The target is YDL144C, an uncharacterized protein from Saccharomyces cerevisiae. The site, approached here by a nanobody, consists of helices and adjoining loops, with a largely nonpolar patch bordered by charged and polar residues.

Target sequence: MSRILVIGAGGVGVITALSLWLKKESDVSLVVRSDYDRVLKHGYTIESCDYGRLEGWRPHHIYSSVEDAASAADNQGYNYIVVTTKNIIDGPVNSRVSNIIRPVLEKNKELHGPQLTTHILLVQNGIDIEKEIWAEFPREQYRYTVLSGIQLIGSTKIGSGHISQVGQDHLSCGAFDPQDAAAIQAANDFVRMYSNEGQNFVEFDPRVRYSRWKKLLYNAAINTSTALVGLDVPRCLEFGVNKKSTEIEVFHPAMREIIAIAASEGIIIEEEFITMFTEITRKKVFKPSMCVDCEKGQLMELEVILGNPIRIAKRNGVATPTLSILYNLLVLVQAKLKERKGLLKFDEKTATLVDE

Starting nanobody: QLQLVESGGGLVQAGGSLRLSCTASGSTEAMGWFRQGPGKEREFVAVISGSGGKTYYVDSVKGRFTISRDNAKNTLYLQMNSLKSEDTAVYYCAARGWEGWSFDYWGKGTRVTVSS

All structures and binding effects here are model predictions, and experiments might show otherwise. Numbering is sequential along each chain, not by an antibody scheme, and residues are the nanobody's unless marked as the target's.

Initially, Phe44, Val47, Tyr56 and Phe103 cover the patch around target Ala263 and Ser264. Each trial modifies the working design, the best so far.

## Trial 1: Positions 30 and 98

The substitutions p.Ala30Ser and p.Trp98Tyr alter residues resting on target Gly266 and Gln179, respectively. The pair is predicted to be tolerated, without gain, and is not kept. Ser30 hydrogen-bonds to the target Gly266 backbone, but Arg96 loses its bond there and Tyr98 only grazes target Pro178, so the effects may cancel.

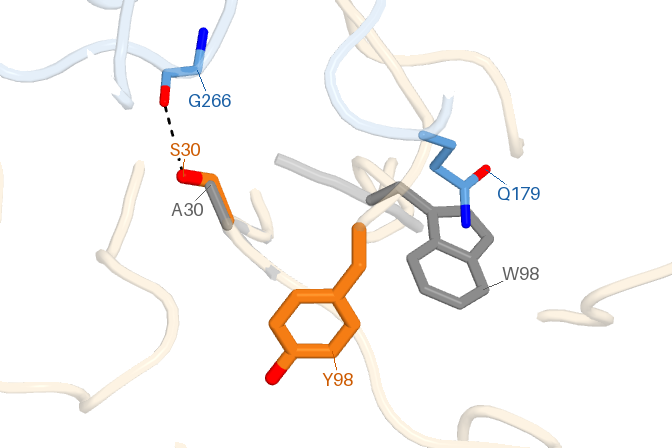
Substitutions p.Trp98Tyr and p.Ala30Ser, old side chains gray and new orange, with target Gln179 and Gly266 in blue. The close-ups each come from a single predicted structure, whose polar contacts are dashed; a bond that most other predictions lack is treated as absent in the text.

## Trial 2: Positions 98 and 100

Here p.Trp98Tyr accompanies p.Gly100Ala, at a glycine whose backbone hydrogen-bonds to target Arg209. The predicted effect is neutral, and the working design stands. Tyr98 forms a backbone hydrogen bond to target Gln179, perhaps offsetting those lost at position 100 and Arg96.

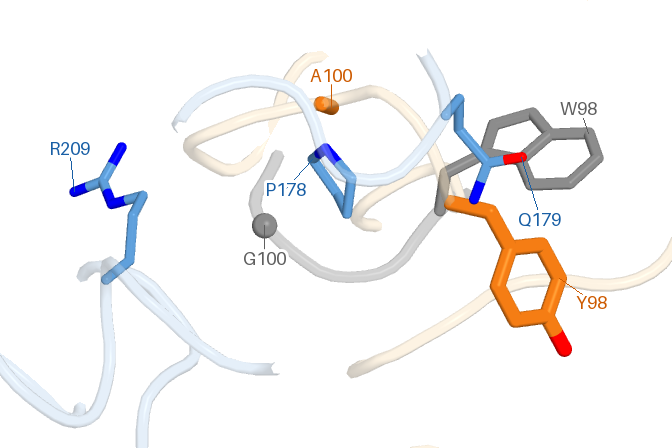
Substitutions p.Trp98Tyr and p.Gly100Ala with target Pro178, Gln179 and Arg209.

## Trial 3: Positions 98 and 102

Next, p.Trp98Tyr is paired with p.Ser102Tyr, replacing a serine that brushes target Arg209 and Glu265. The pair is predicted to be severely damaging and is discarded. Tyr102 lies against target Lys131 and Arg209, and Arg96 again loses its bond. Since Tyr98 is tolerated in the earlier combinations, bulk at 102 is the likelier cause.

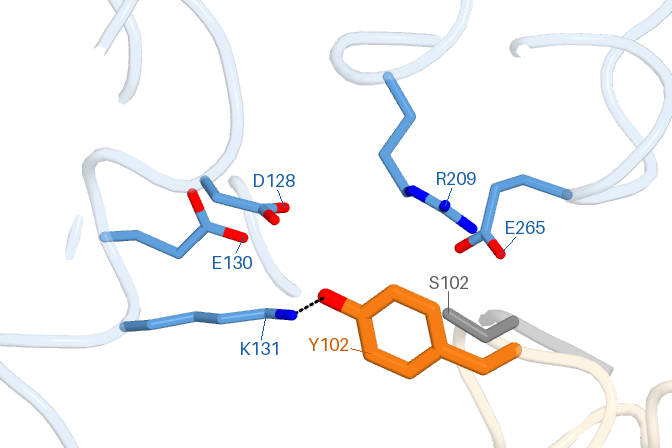
Substitution p.Ser102Tyr with target Lys131, Arg209 and Glu265.

## Trial 4: Positions 49, 50 and 98

This trial combines p.Ser49Asn, p.Gly50Pro and p.Trp98Tyr. Ser49 grazes target Ile268, Gly50 has no stable contact, and Trp98 rests on target Gln179. The set is predicted to be advantageous and becomes the working design. Contacts do not explain why: Asn49 and Tyr98 only skim the same partners, and Pro50 gains none.

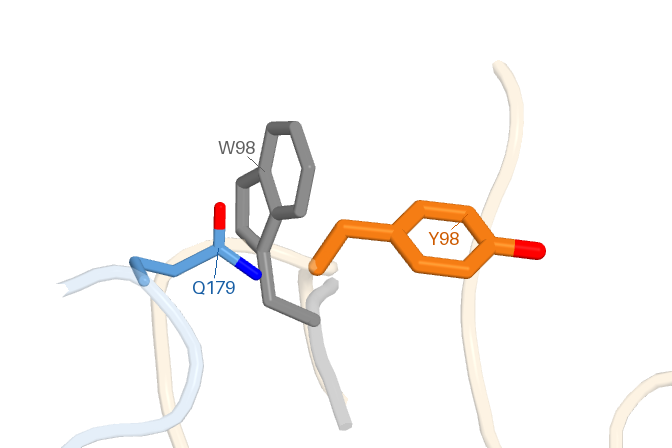
Substitution p.Trp98Tyr with target Gln179.

## Trial 5: Positions 49, 50 and 54

The reversions p.Asn49Ser and p.Pro50Gly accompany p.Lys54Arg. Lys54 lies on target Ile268 and forms a salt bridge with target Glu270. The set is expected to hurt slightly and is dropped. Arg54 keeps these interactions and hydrogen-bonds to the target Ile268 backbone, but approaches target Arg207. Either charge repulsion or the reversions could be responsible.

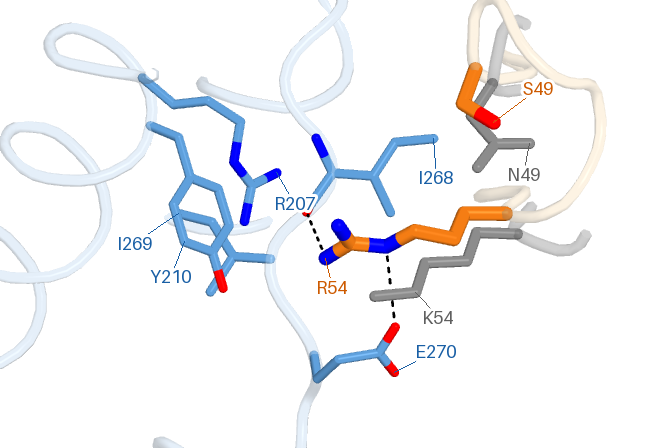
Substitutions p.Lys54Arg and p.Asn49Ser with target Arg207, Ile268 and Glu270.

## Trial 6: Positions 49, 50 and 102

Now p.Asn49Ser and p.Pro50Gly come with p.Ser102Asn. In the working design, Ser102 hydrogen-bonds to target Glu265. The prediction is that the set probably destabilizes the complex, so it is not kept. Asn102 bonds to target Arg209 instead, and the nanobody shifts. Serine may fit better, although the reversions confound the comparison.

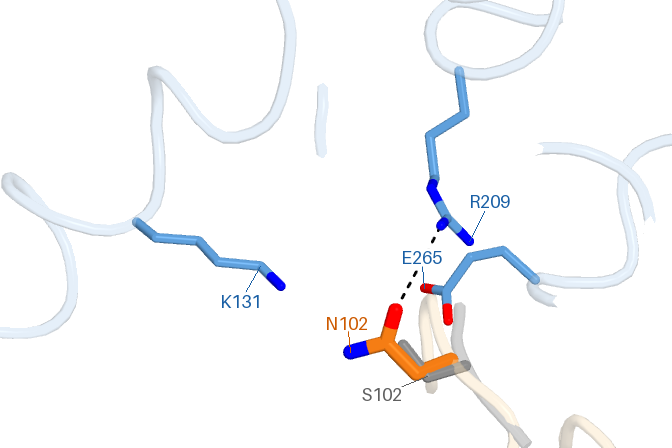
Substitution p.Ser102Asn with target Lys131, Arg209 and Glu265.

## Trial 7: Positions 47, 54, 101 and 102

The substitutions are p.Val47Asn, p.Lys54Asn, p.Trp101Phe and p.Ser102Val. On the target, the valine touches Ala263 and Ile268, the lysine Ile268 and Glu270, the tryptophan Trp134 and Arg209, and the serine Glu265. Together they are predicted to be highly damaging and are rejected. The nanobody can no longer be placed reliably. Added polarity on the nonpolar patch and removal of a salt bridge are plausible causes, but neither is isolated.

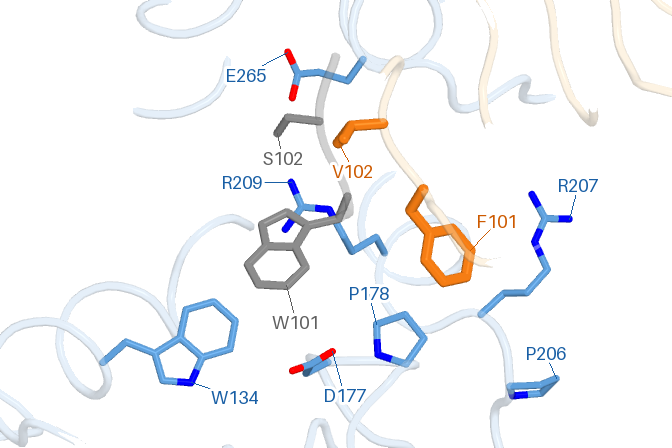
Substitutions p.Trp101Phe and p.Ser102Val with target Trp134, Arg209 and Glu265.

## Trial 8: Positions 30, 49, 50 and 101

Here p.Ala30Ser and p.Trp101Arg join p.Asn49Ser and p.Pro50Gly. Ala30 touches target Gly266, while Trp101 lies against target Trp134 and Arg209. The combination is predicted to stabilize the complex and is carried forward. Ser30 bonds to the target Gly266 backbone, and Arg101 retains only a backbone hydrogen bond to target Arg209. This design differs from the neutral variant of trial 1 solely at 101, which points to arginine, although its contacts do not explain the benefit.

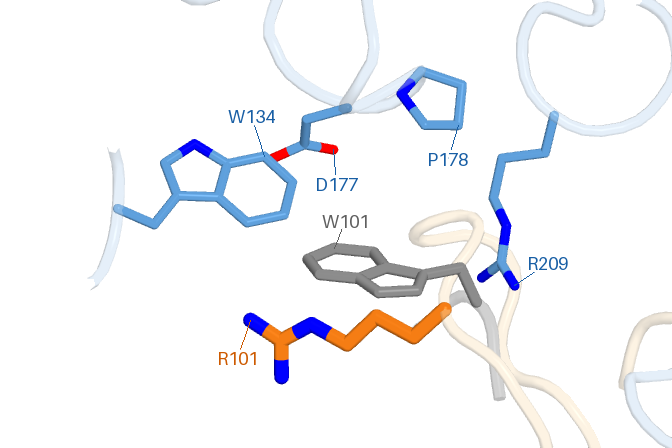
Substitution p.Trp101Arg with target Trp134, Asp177 and Arg209.

## Trial 9: Positions 50, 99 and 103

This trial introduces p.Gly50Asp, p.Glu99Ser and p.Phe103Trp. Glu99 skims the target loop Asp177 to Gln179, and Phe103 covers target Ser264 to Gly266. The set is predicted to be mildly damaging and is dropped. Trp103 adds a hydrogen bond to the target Ser264 backbone, while Arg101 pairs with target Asp177 but nears the like charge of target Arg139. These contacts offer no clear explanation.

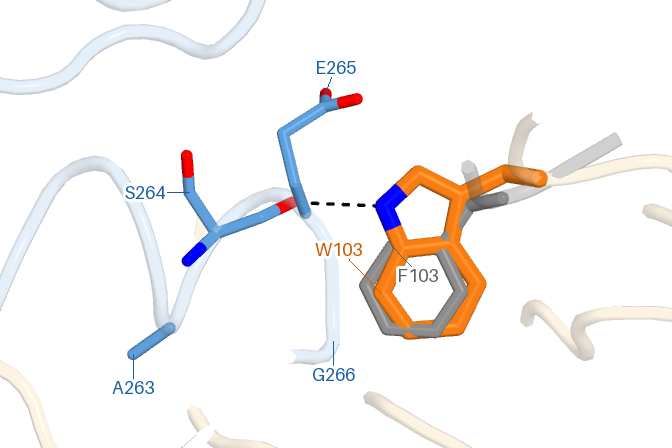
Substitution p.Phe103Trp with target Ser264, Glu265 and Gly266.

## Trial 10: Positions 58 and 98

In p.Val58Ile and p.Tyr98Trp, the valine lacks a stable contact and the tyrosine's backbone bonds to target Gln179. The pair is predicted to be tolerated, leaving the working design unchanged. Trp98 keeps the bond, and both it and Glu99 settle against target Gln179, suggesting that extra packing here adds little.

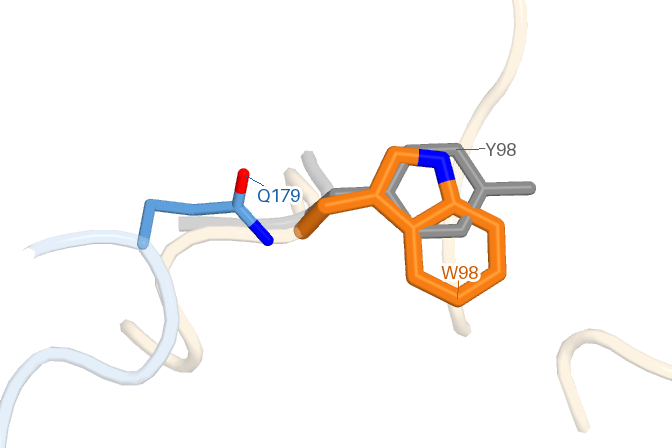
Substitution p.Tyr98Trp with target Gln179.

## Trial 11: Positions 27 and 101

Next come p.Ser27Phe, at a position without lasting contact, and p.Arg101Trp, where the backbone bonds to target Arg209. They are expected to hurt greatly and are discarded. Trp101 meets target Trp134 but loses that bond, and Phe27 finds no partner. Losing arginine probably contributes, though Phe27 may share the cost.

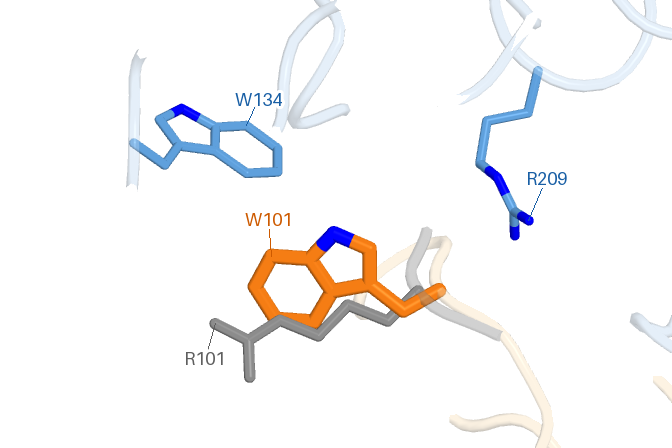
Substitution p.Arg101Trp with target Trp134 and Arg209.

## Trial 12: Positions 27, 50 and 99

Of the residues replaced by p.Ser27Asp, p.Gly50Asp and p.Glu99Arg, only Glu99 brushes the target, around its Asp177. The set is predicted to make little difference and is not adopted. Arg99 forms a salt bridge with target Asp177, so a new charge pair need not improve a design overall.

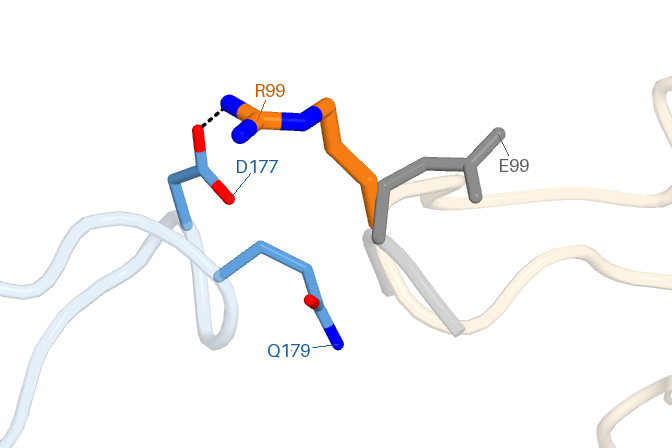
Substitution p.Glu99Arg with target Asp177 and Gln179.

## Trial 13: Positions 99 and 101

The pair p.Glu99Ser and p.Arg101Trp alters residues beside target Asp177 and Arg209, respectively. It is predicted to destabilize the complex slightly and is set aside. Trp101 hydrogen-bonds to target Glu130 and lies against a broad target surface including Lys131, Trp134 and Phe176. Ser99 touches target Gln179, to which Tyr98 loses its bond. Even extensive aromatic packing seems not to make up for arginine.

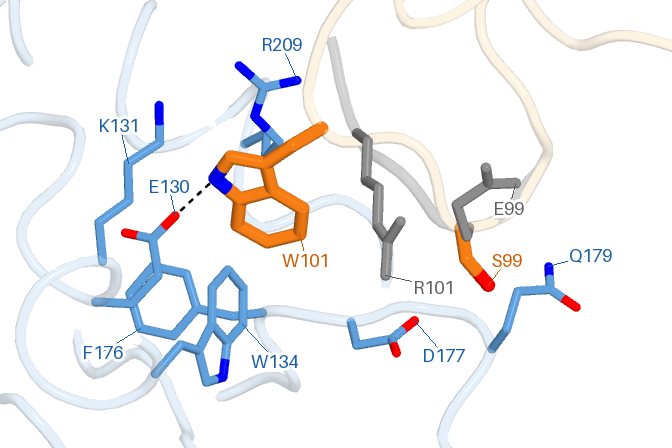
Substitutions p.Arg101Trp and p.Glu99Ser with target Glu130, Trp134, Gln179 and Arg209.

## Trial 14: Positions 29, 50 and 99

This trial combines p.Glu29Asp, p.Gly50Asp and p.Glu99Ser. Glu29 and Gly50 lack stable contacts, while Glu99 grazes target Asp177 and its neighbors. The set is expected to help slightly and becomes the working design. Ser99 hydrogen-bonds to target Asp177 and Arg101 rests on target Arg209, while Tyr98 and Gly100 lose their backbone bonds. Replacing a carboxylate with a hydroxyl beside an aspartate may relieve repulsion, but Ser99 also appears in two slightly poorer variants and cannot take sole credit.

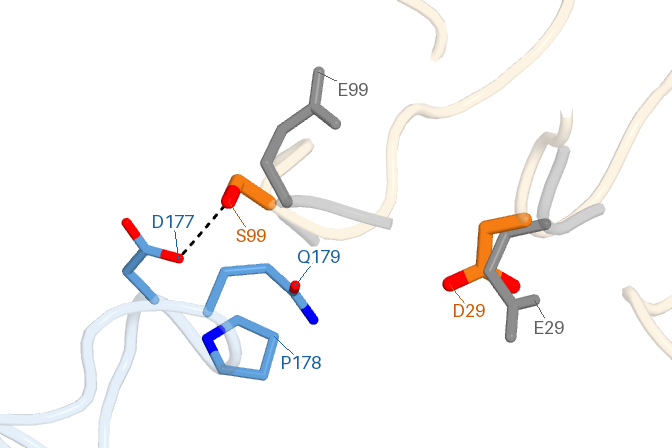
Substitutions p.Glu99Ser and p.Glu29Asp with target Asp177, Pro178 and Gln179.

## Trial 15: Positions 29, 99 and 101

Here p.Asp29Glu accompanies p.Ser99Arg and p.Arg101Tyr. Asp29 has no steady partner, Ser99 bonds to target Asp177, and Arg101 touches target Arg209. The set is predicted to be slightly damaging and is not kept. Arg99 forms a salt bridge with target Asp177, and Tyr101 hydrogen-bonds to target Glu130 and contacts target Lys131 and Arg209. The result fits a preference for arginine over aromatics at 101, without isolating it.

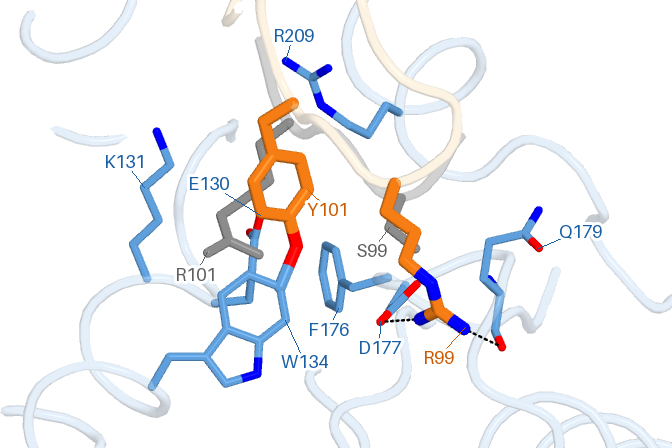
Substitutions p.Arg101Tyr and p.Ser99Arg with target Glu130, Lys131, Asp177 and Arg209.

## What the predictions favor

The best design is that of trial 14, predicted to be far more favorable than the start. It carries p.Glu29Asp, p.Ala30Ser, p.Gly50Asp, p.Trp98Tyr, p.Glu99Ser and p.Trp101Arg, and its interface is modelled with confidence.

Final nanobody: QLQLVESGGGLVQAGGSLRLSCTASGSTDSMGWFRQGPGKEREFVAVISDSGGKTYYVDSVKGRFTISRDNAKNTLYLQMNSLKSEDTAVYYCAARGYSGRSFDYWGKGTRVTVSS

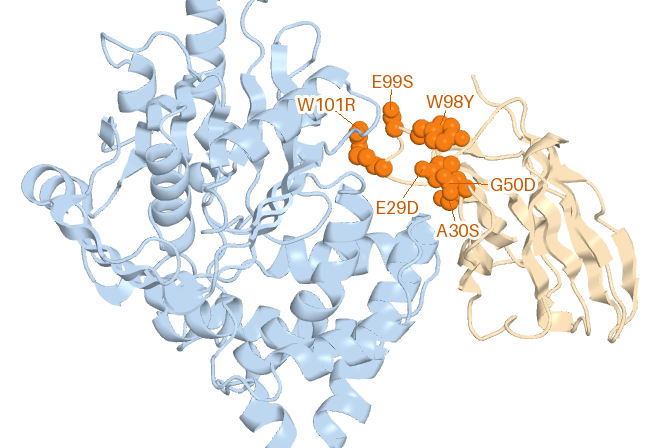
The final complex, target pale blue and nanobody pale orange, with side chains that differ from the start as orange spheres.

The predictions favor retaining a hydrophobic core of Phe44, Val47, Tyr56 and Phe103 over the target surface from Ile259 to Ile268, flanked by Phe34 on target Asn316 and a positive Lys54 opposite target Glu270. Small hydroxyl side chains suit the rim, with Ser30 at target Gly266 and Ser99 at target Asp177, though neither has an isolated benefit. Position 98 accepts tyrosine or tryptophan. The best-supported gain is arginine at 101, despite the like charge of target Arg209 nearby.

The predictions disfavor aromatics at 101 and, on evidence from combined substitutions only, larger replacements for Ser102 or disrupting Val47 and Lys54 together. At this site, additional contacts alone are a poor guide to predicted binding.